The target was a MORN repeat protein from the Terrabacteria group.

Target sequence: MIRVDEDDLDSEPYGPVLHREKPFTGETEDRLPDGTLVSRTTYVNGLPDGPEKEWYNDGSLRSEGQFQRGVPVGVQRTWNPDGNLVREIEFSDGGRVLHRRGFDTAGNVLWEDAG

Starting binder sequence: MELSEDIKKKLEKLLERLEKVKSKREAREIMDDFLDEVLNEYDPRVSFYVRRFFKNYFRPIRRALYANGEDDQ

Here is the predicted structure of the unmutated complex.
Amino acid sequence: MIRVDEDDLDSEPYGPVLHREKPFTGETEDRLPDGTLVSRTTYVNGLPDGPEKEWYNDGSLRSEGQFQRGVPVGVQRTWNPDGNLVREIEFSDGGRVLHRRGFDTAGNVLWEDAG
Amino acid sequence: MELSEDIKKKLEKLLERLEKVKSKREAREIMDDFLDEVLNEYDPRVSFYVRRFFKNYFRPIRRALYANGEDDQ
Repeated sequence: MIRVDEDDLDSEPYGPVLHREKPFTGETEDRLPDGTLVSRTTYVNGLPDGPEKEWYNDGSLRSEGQFQRGVPVGVQRTWNPDGNLVREIEFSDGGRVLHRRGFDTAGNVLWEDAG
Repeated sequence: MELSEDIKKKLEKLLERLEKVKSKREAREIMDDFLDEVLNEYDPRVSFYVRRFFKNYFRPIRRALYANGEDDQ
């Protein structure tokens, strides 16, 4: 799998992800100058396909999710900087929201909603 | 995929709001609310392009905060 820095991509904000003017297949990484990984996204033909993770500048996990042919699938999770889960979004195979939940710092569900 | 003029106009107004916001926390709240709207009201593929738009908008801000030793919360 080819892995490139986010700085090496060239695309319109509203278009597919390109590398050297071609739809990108592989992983992208975004890193701070000290090498801390802050984003990693998997693409096929310029669309997100596979895992995506984001981190805070201190390296703690901020979010993770999955994509399939450009749409979110499975469960997307978001944490606060202290490592507490704060949100989950469950998606259908077609990328539609099935469920959302927000959590308090004790891990209790604060709210939930069917999409 | 081609984004509708409706969402492009909403993004333009959102950028104007973001330019006037005084805190990073408020900016993040505005973005999160907009992403929820997108997930509720548009083709599922639209959320990726909006997330990418926000990622590109905040990338230089995150780097400046890092350079100044500031929190990216």

All structures and binding effects described here are model predictions, and experiments might show something different.

## Mutant 1: R28Y/D43E/R51K

R28Y/D43E/R51K scored above the starting design in the prediction. In helix 2 of the binder, R28 had sat near the like-charged target R62, whereas Y28 lay against that arginine and target Y56. In helix 3, K51 formed a salt bridge with target E52, which R51 had only grazed. Loop residue E43 made no lasting contact. Less repulsion and better charge pairing may both have helped, though neither was tested alone. All three swaps were carried forward.

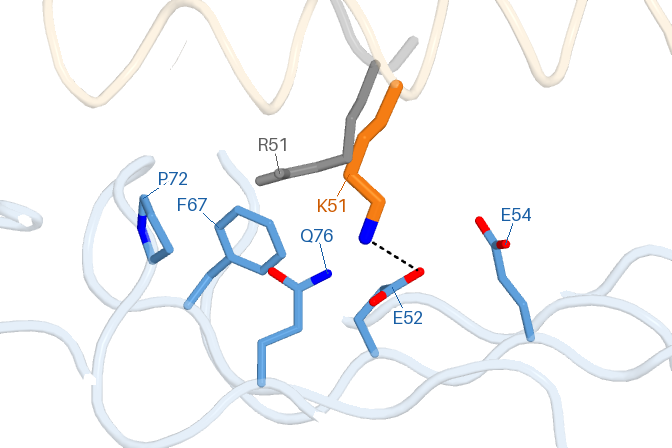
R51K with target E52, E54, F67 and Q76, showing the old side chain in gray, the new one in orange and target residues in blue. Each close-up shows one of several predicted models, with close polar atoms joined by dashes; only those that persist from model to model count as bonds in the text.

## Mutant 2: D72Y

D72Y left computed binding about level with the best design so far. Aspartate and tyrosine at this binder loop position both rested against target N57, so the ring found no new partner. The swap was not kept.

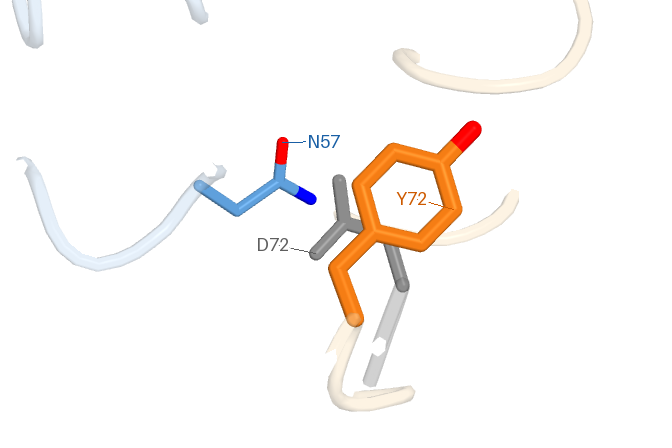
D72Y beside target N57.

## Mutant 3: R59A

R59A was predicted to diminish binding sharply and was discarded. From helix 3, binder R59 had formed salt bridges with an acidic cluster of target E6, D7 and D30. With alanine there, the binder could not be placed reliably, suggesting that this long, positive side chain anchored the complex.

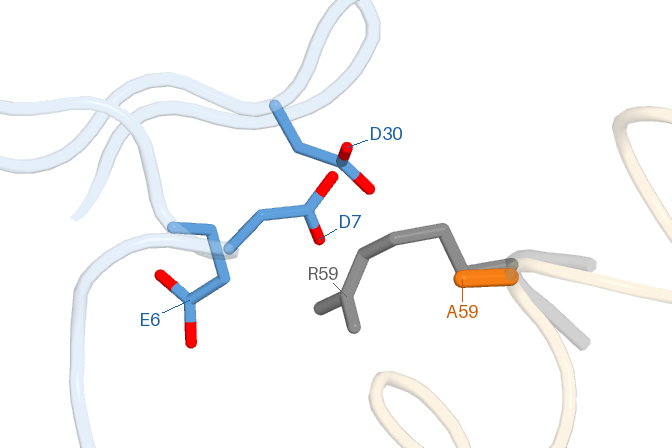
R59A with target E6, D7 and D30.

## Mutant 4: S47Y

With S47Y, computed binding went up. The small serine in binder helix 3 had hardly reached target P72. Tyrosine lay against target F67, P72 and Q76 and hydrogen-bonded to Q76, probably covering an unused patch with its ring while its hydroxyl found a polar partner. This mutant became the best design so far.

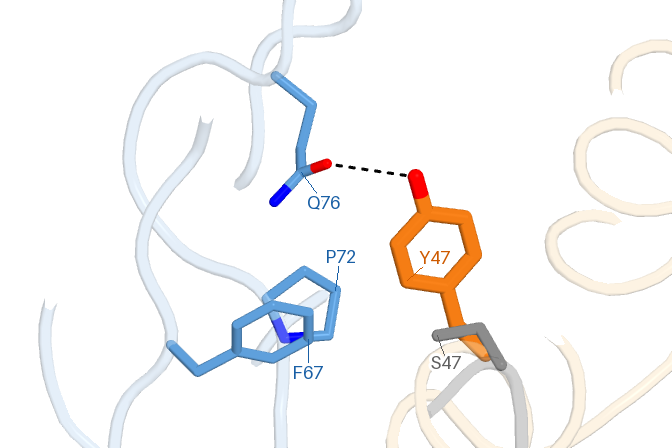
S47Y with target F67, P72 and Q76.

## Mutant 5: Y28E/D32E/R63I

Y28E/D32E/R63I came out behind in the prediction and was dropped. In helix 2, binder E28 traded the tyrosine's packing for a salt bridge with target R62, while E32 lost the aspartate's bridge to that same arginine. In helix 3, binder R63 had formed salt bridges with target D7 and D30 and a hydrogen bond to the backbone of target R31; isoleucine merely brushed target L32. Any of these losses could have contributed.

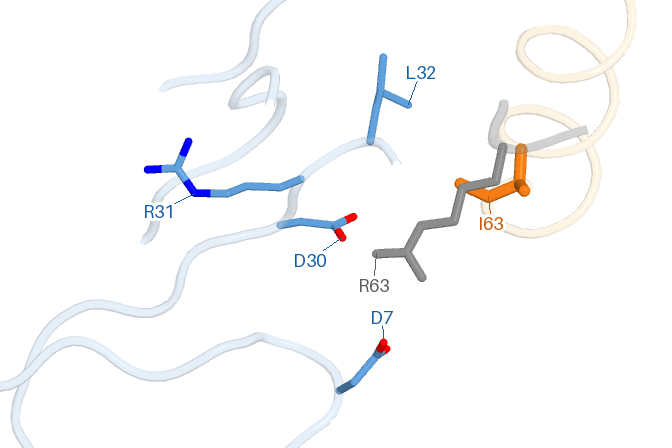
R63I with target D7, D30, R31 and L32.

## Mutant 6: N40K/R45I/R63A

N40K/R45I/R63A scored below the best design so far and was not kept. In helix 2, binder K40 replaced a hydrogen bond to target R100 with a close approach of like charges. Binder position 45 only skimmed the target with either side chain, and A63 lost the arginine's links to target D7, D30 and R31. Poorer charge matching at positions 40 and 63 was a plausible cause, but their effects could not be separated.

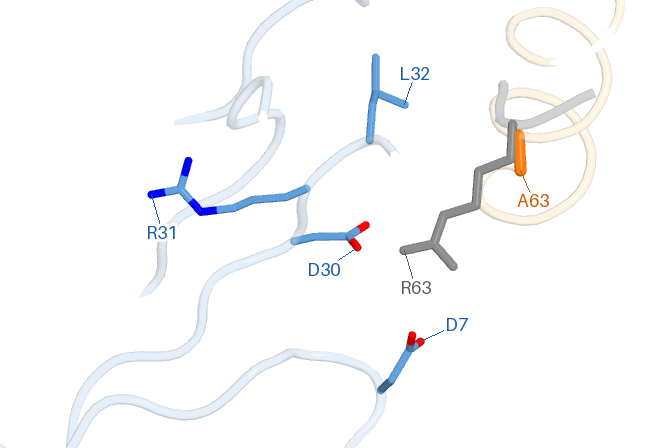
R63A with target D7, D30, R31 and L32.

## Mutant 7: F48I

Computed binding went down with F48I, so phenylalanine stayed. In binder helix 3, F48 had nestled against target T41, Y43, P48 and F67. Isoleucine kept P48 and F67 and reached P72, but lost T41 and Y43. The site seemed to need the shape and reach of the phenyl ring as well as its hydrophobicity.

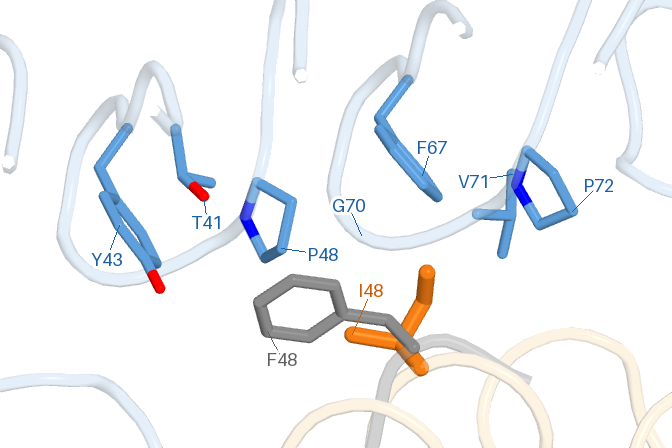
F48I with target T41, Y43, P48, F67 and P72.

## Mutant 8: D33W

D33W made no clear difference to predicted binding and was not adopted. Binder D33, in helix 2, had formed a salt bridge with target R87, whereas tryptophan had no stable partner. That bridge apparently contributed little.

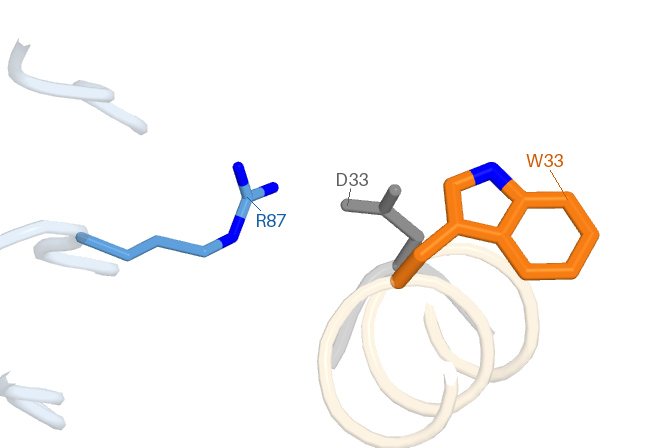
D33W beside target R87.

## Mutant 9: D36K/Y47F/R63L

D36K/Y47F/R63L came out far behind in the prediction and was discarded. In helix 2, binder K36 still touched target R100, but the charge reversal removed their salt bridge. Binder F47 kept the ring contacts without the hydrogen bond to target Q76, and L63 gave up the salt bridges to target D7 and D30. Each swap removed polar pairing, and the losses may have added up.

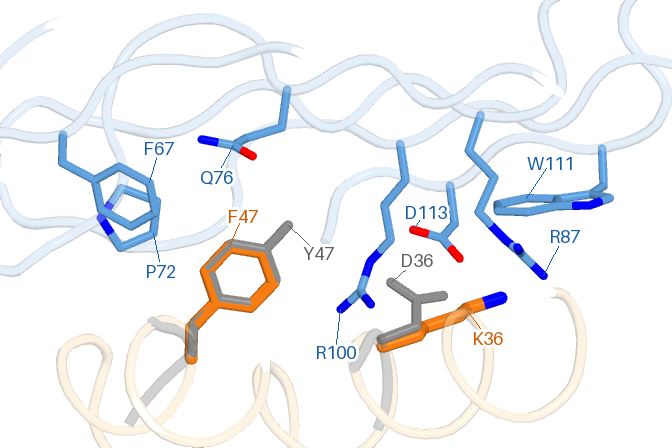
Y47F and D36K with target F67, P72, Q76, R87 and R100.

## Mutant 10: R25Y

R25Y scored about the same as the best design so far, which stayed unchanged. In helix 2, binder R25 had touched target P81 and formed a salt bridge with target D82. Tyrosine lay along N80 and P81 of the same target loop, perhaps making up in packing what it lost in charge pairing.

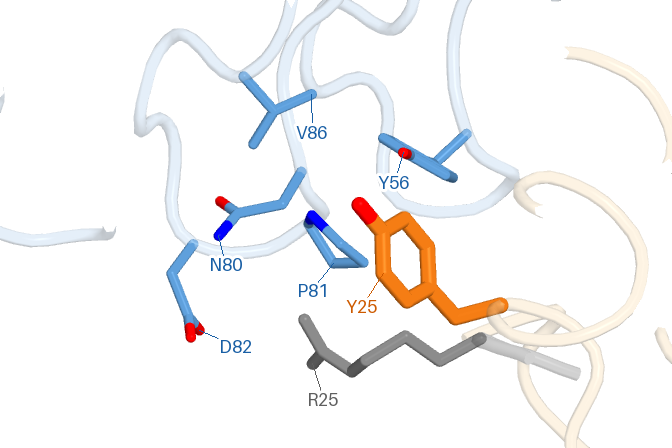
R25Y with target N80, P81 and D82.

## Mutant 11: N40Q

Computed binding held roughly steady with N40Q, which was not carried forward. The longer amide still rested against target R100 but lost the asparagine's hydrogen bond to it, suggesting that this bond was dispensable.

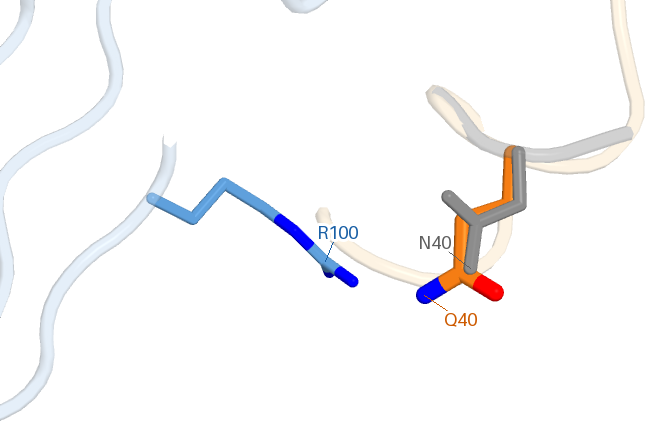
N40Q beside target R100.

## Mutant 12: Y66A

Y66A was predicted to boost binding and became the best design so far. In binder helix 3, Y66 had contacted target L32, P33 and D34, with a hydrogen bond to D34. Alanine touched only L32, while binder R63 gained contact with target P33 and binder K55 with target E54. Removing the ring may have let the helix settle more favorably, although the contacts did not fully explain the gain.

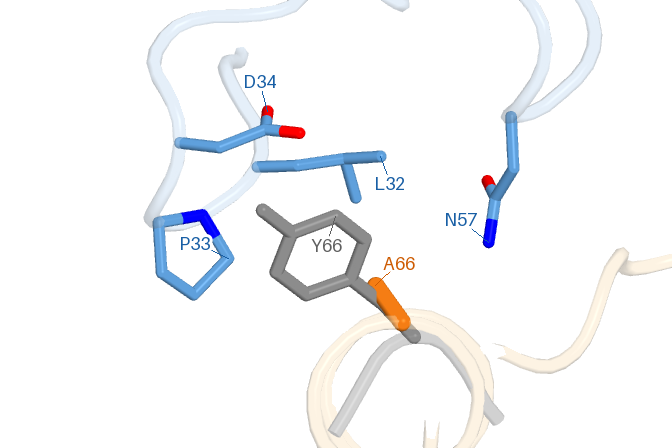
Y66A with target L32, P33 and D34.

## Mutant 13: E2R/F48Y/R62M

With E2R/F48Y/R62M, computed binding went down steeply, and the swaps were dropped. Near the binder's N-terminus, R2 lost the glutamate's contact with target Y14. Binder Y48 retained most of the phenylalanine's neighbors but lost target T41. In helix 3, binder R62 had lain against target V38 and N57 and hydrogen-bonded to N57 and the backbone of target W55; methionine held none of these contacts. That was the most extensive loss, but its share of the decline was unknown.

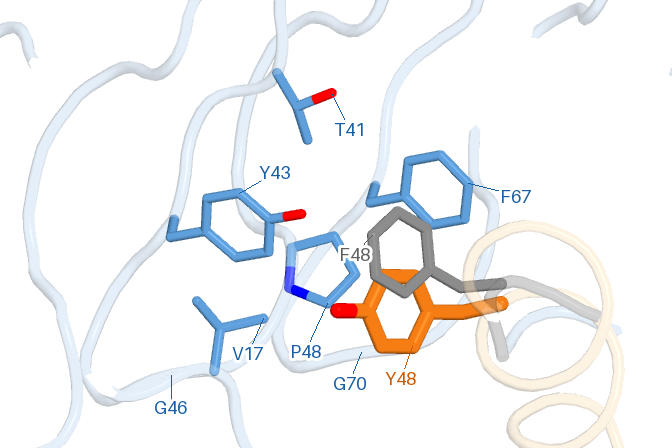
F48Y with target T41, Y43, P48 and F67.

## Mutant 14: R62Q

R62Q scored below the best design so far, so the binder kept its arginine. Glutamine preserved the contact with target V38 and the hydrogen bonds to target N57, and also touched target L32, but it lost the bond to the backbone of target W55. Arginine's length and hydrogen-bonding tip probably suited this site better, consistent with the contacts lost by methionine.

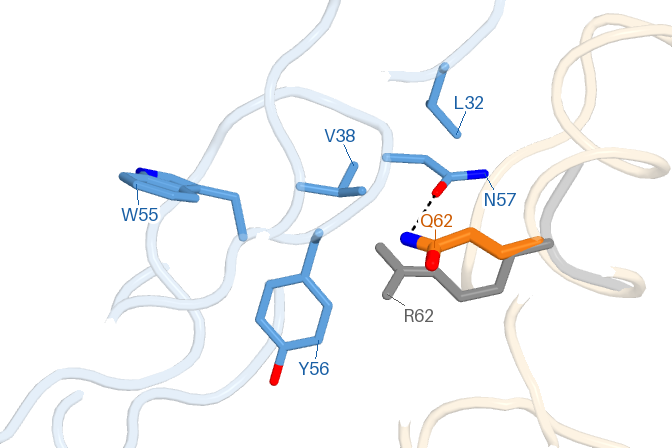
R62Q with target L32, V38, W55 and N57.

## Mutant 15: L39D

L39D was predicted to diminish binding greatly and was discarded. From helix 2, binder L39 had sat on a hydrophobic patch of target I89, F91 and V97. With aspartate, the binder adopted a different pose, in which D39 formed a salt bridge with target R87. A charge was probably too costly to bury on the patch, and the new bridge did not compensate.

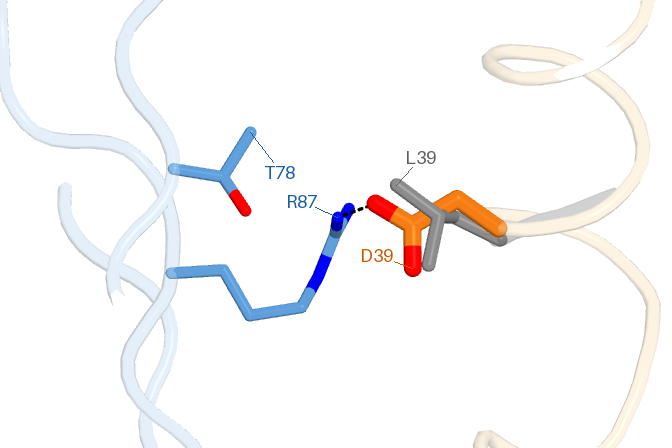
L39D with target T78 and R87, with the old binder overlaid on the new pose.

## Mutant 16: D32N/F48L/A66L

D32N/F48L/A66L scored far below the best design so far and was not kept. The uncharged binder N32 lost the salt bridge to target R62, and binder L48 kept only target P48 among the ring's partners. Binder L66 made just glancing contact with target L32 and N57, and the whole binder shifted. The poorer fit at position 48 echoed F48I, although the other swaps may have contributed.

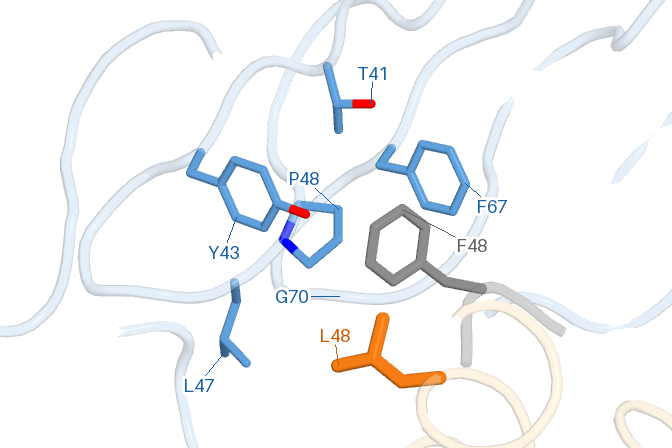
F48L with target T41, Y43, P48 and F67.

## Mutant 17: D33T/Y47F/Q73E

D33T/Y47F/Q73E came out behind in the prediction and was dropped. Binder T33 lost the salt bridge to target R87, and F47 again lacked the hydrogen bond to target Q76. At the binder's C-terminus, Q73 had hydrogen-bonded to target D58 and touched target P81; glutamate did neither, perhaps repelled by D58. Since D33W had been tolerated, the other two swaps were the likelier causes.

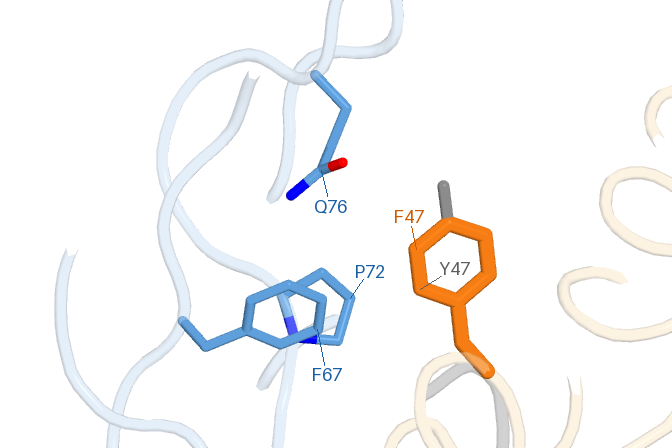
Y47F with target F67, P72 and Q76.

## The final design and the target's preferences

The best design overall was mutant 12, which carried R28Y/D43E/S47Y/R51K/Y66A. It scored far above the starting design in predicted binding, and its interface was modelled with confidence.

Final binder sequence: MELSEDIKKKLEKLLERLEKVKSKREAYEIMDDFLDEVLNEYEPRVYFYVKRFFKNYFRPIRRALAANGEDDQ

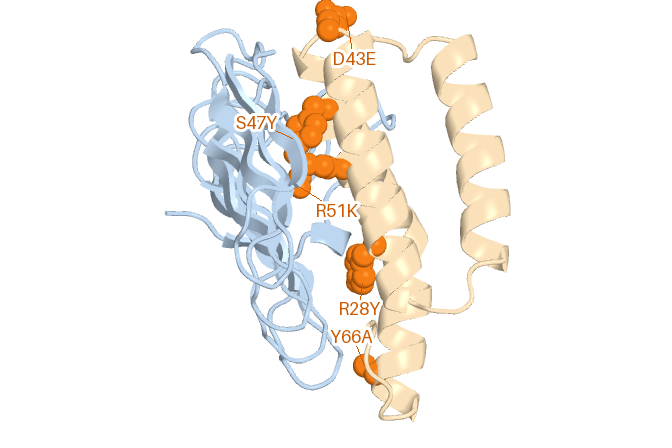
The final complex, with the target in pale blue, the binder in pale orange and side chains that differ from the start as orange spheres.

The predictions favored hydrophobic anchors combined with well-matched polar side chains. Single swaps supported leucine at binder position 39 for target I89, F91 and V97, phenylalanine at 48 for target T41, Y43, P48 and F67, and tyrosine at 47 for target F67, P72 and Q76. They also supported arginine at 59 for the target's acidic cluster, arginine at 62 for target W55 and N57, and a small side chain at 66.

Evidence from combined swaps, which was less certain, favored binder R63 facing target D7 and D30, K51 facing target E52, Y28 and D32 beside target R62, and D36 beside target R100. Binder positions 25, 33 and 72 tolerated aromatic replacements, and 40 tolerated glutamine, all without gain. The changes to avoid, by these predictions, were a charge on the hydrophobic patch, an aliphatic residue at 48, removal of the anchoring arginines and, more tentatively, positive side chains next to the target's own arginines.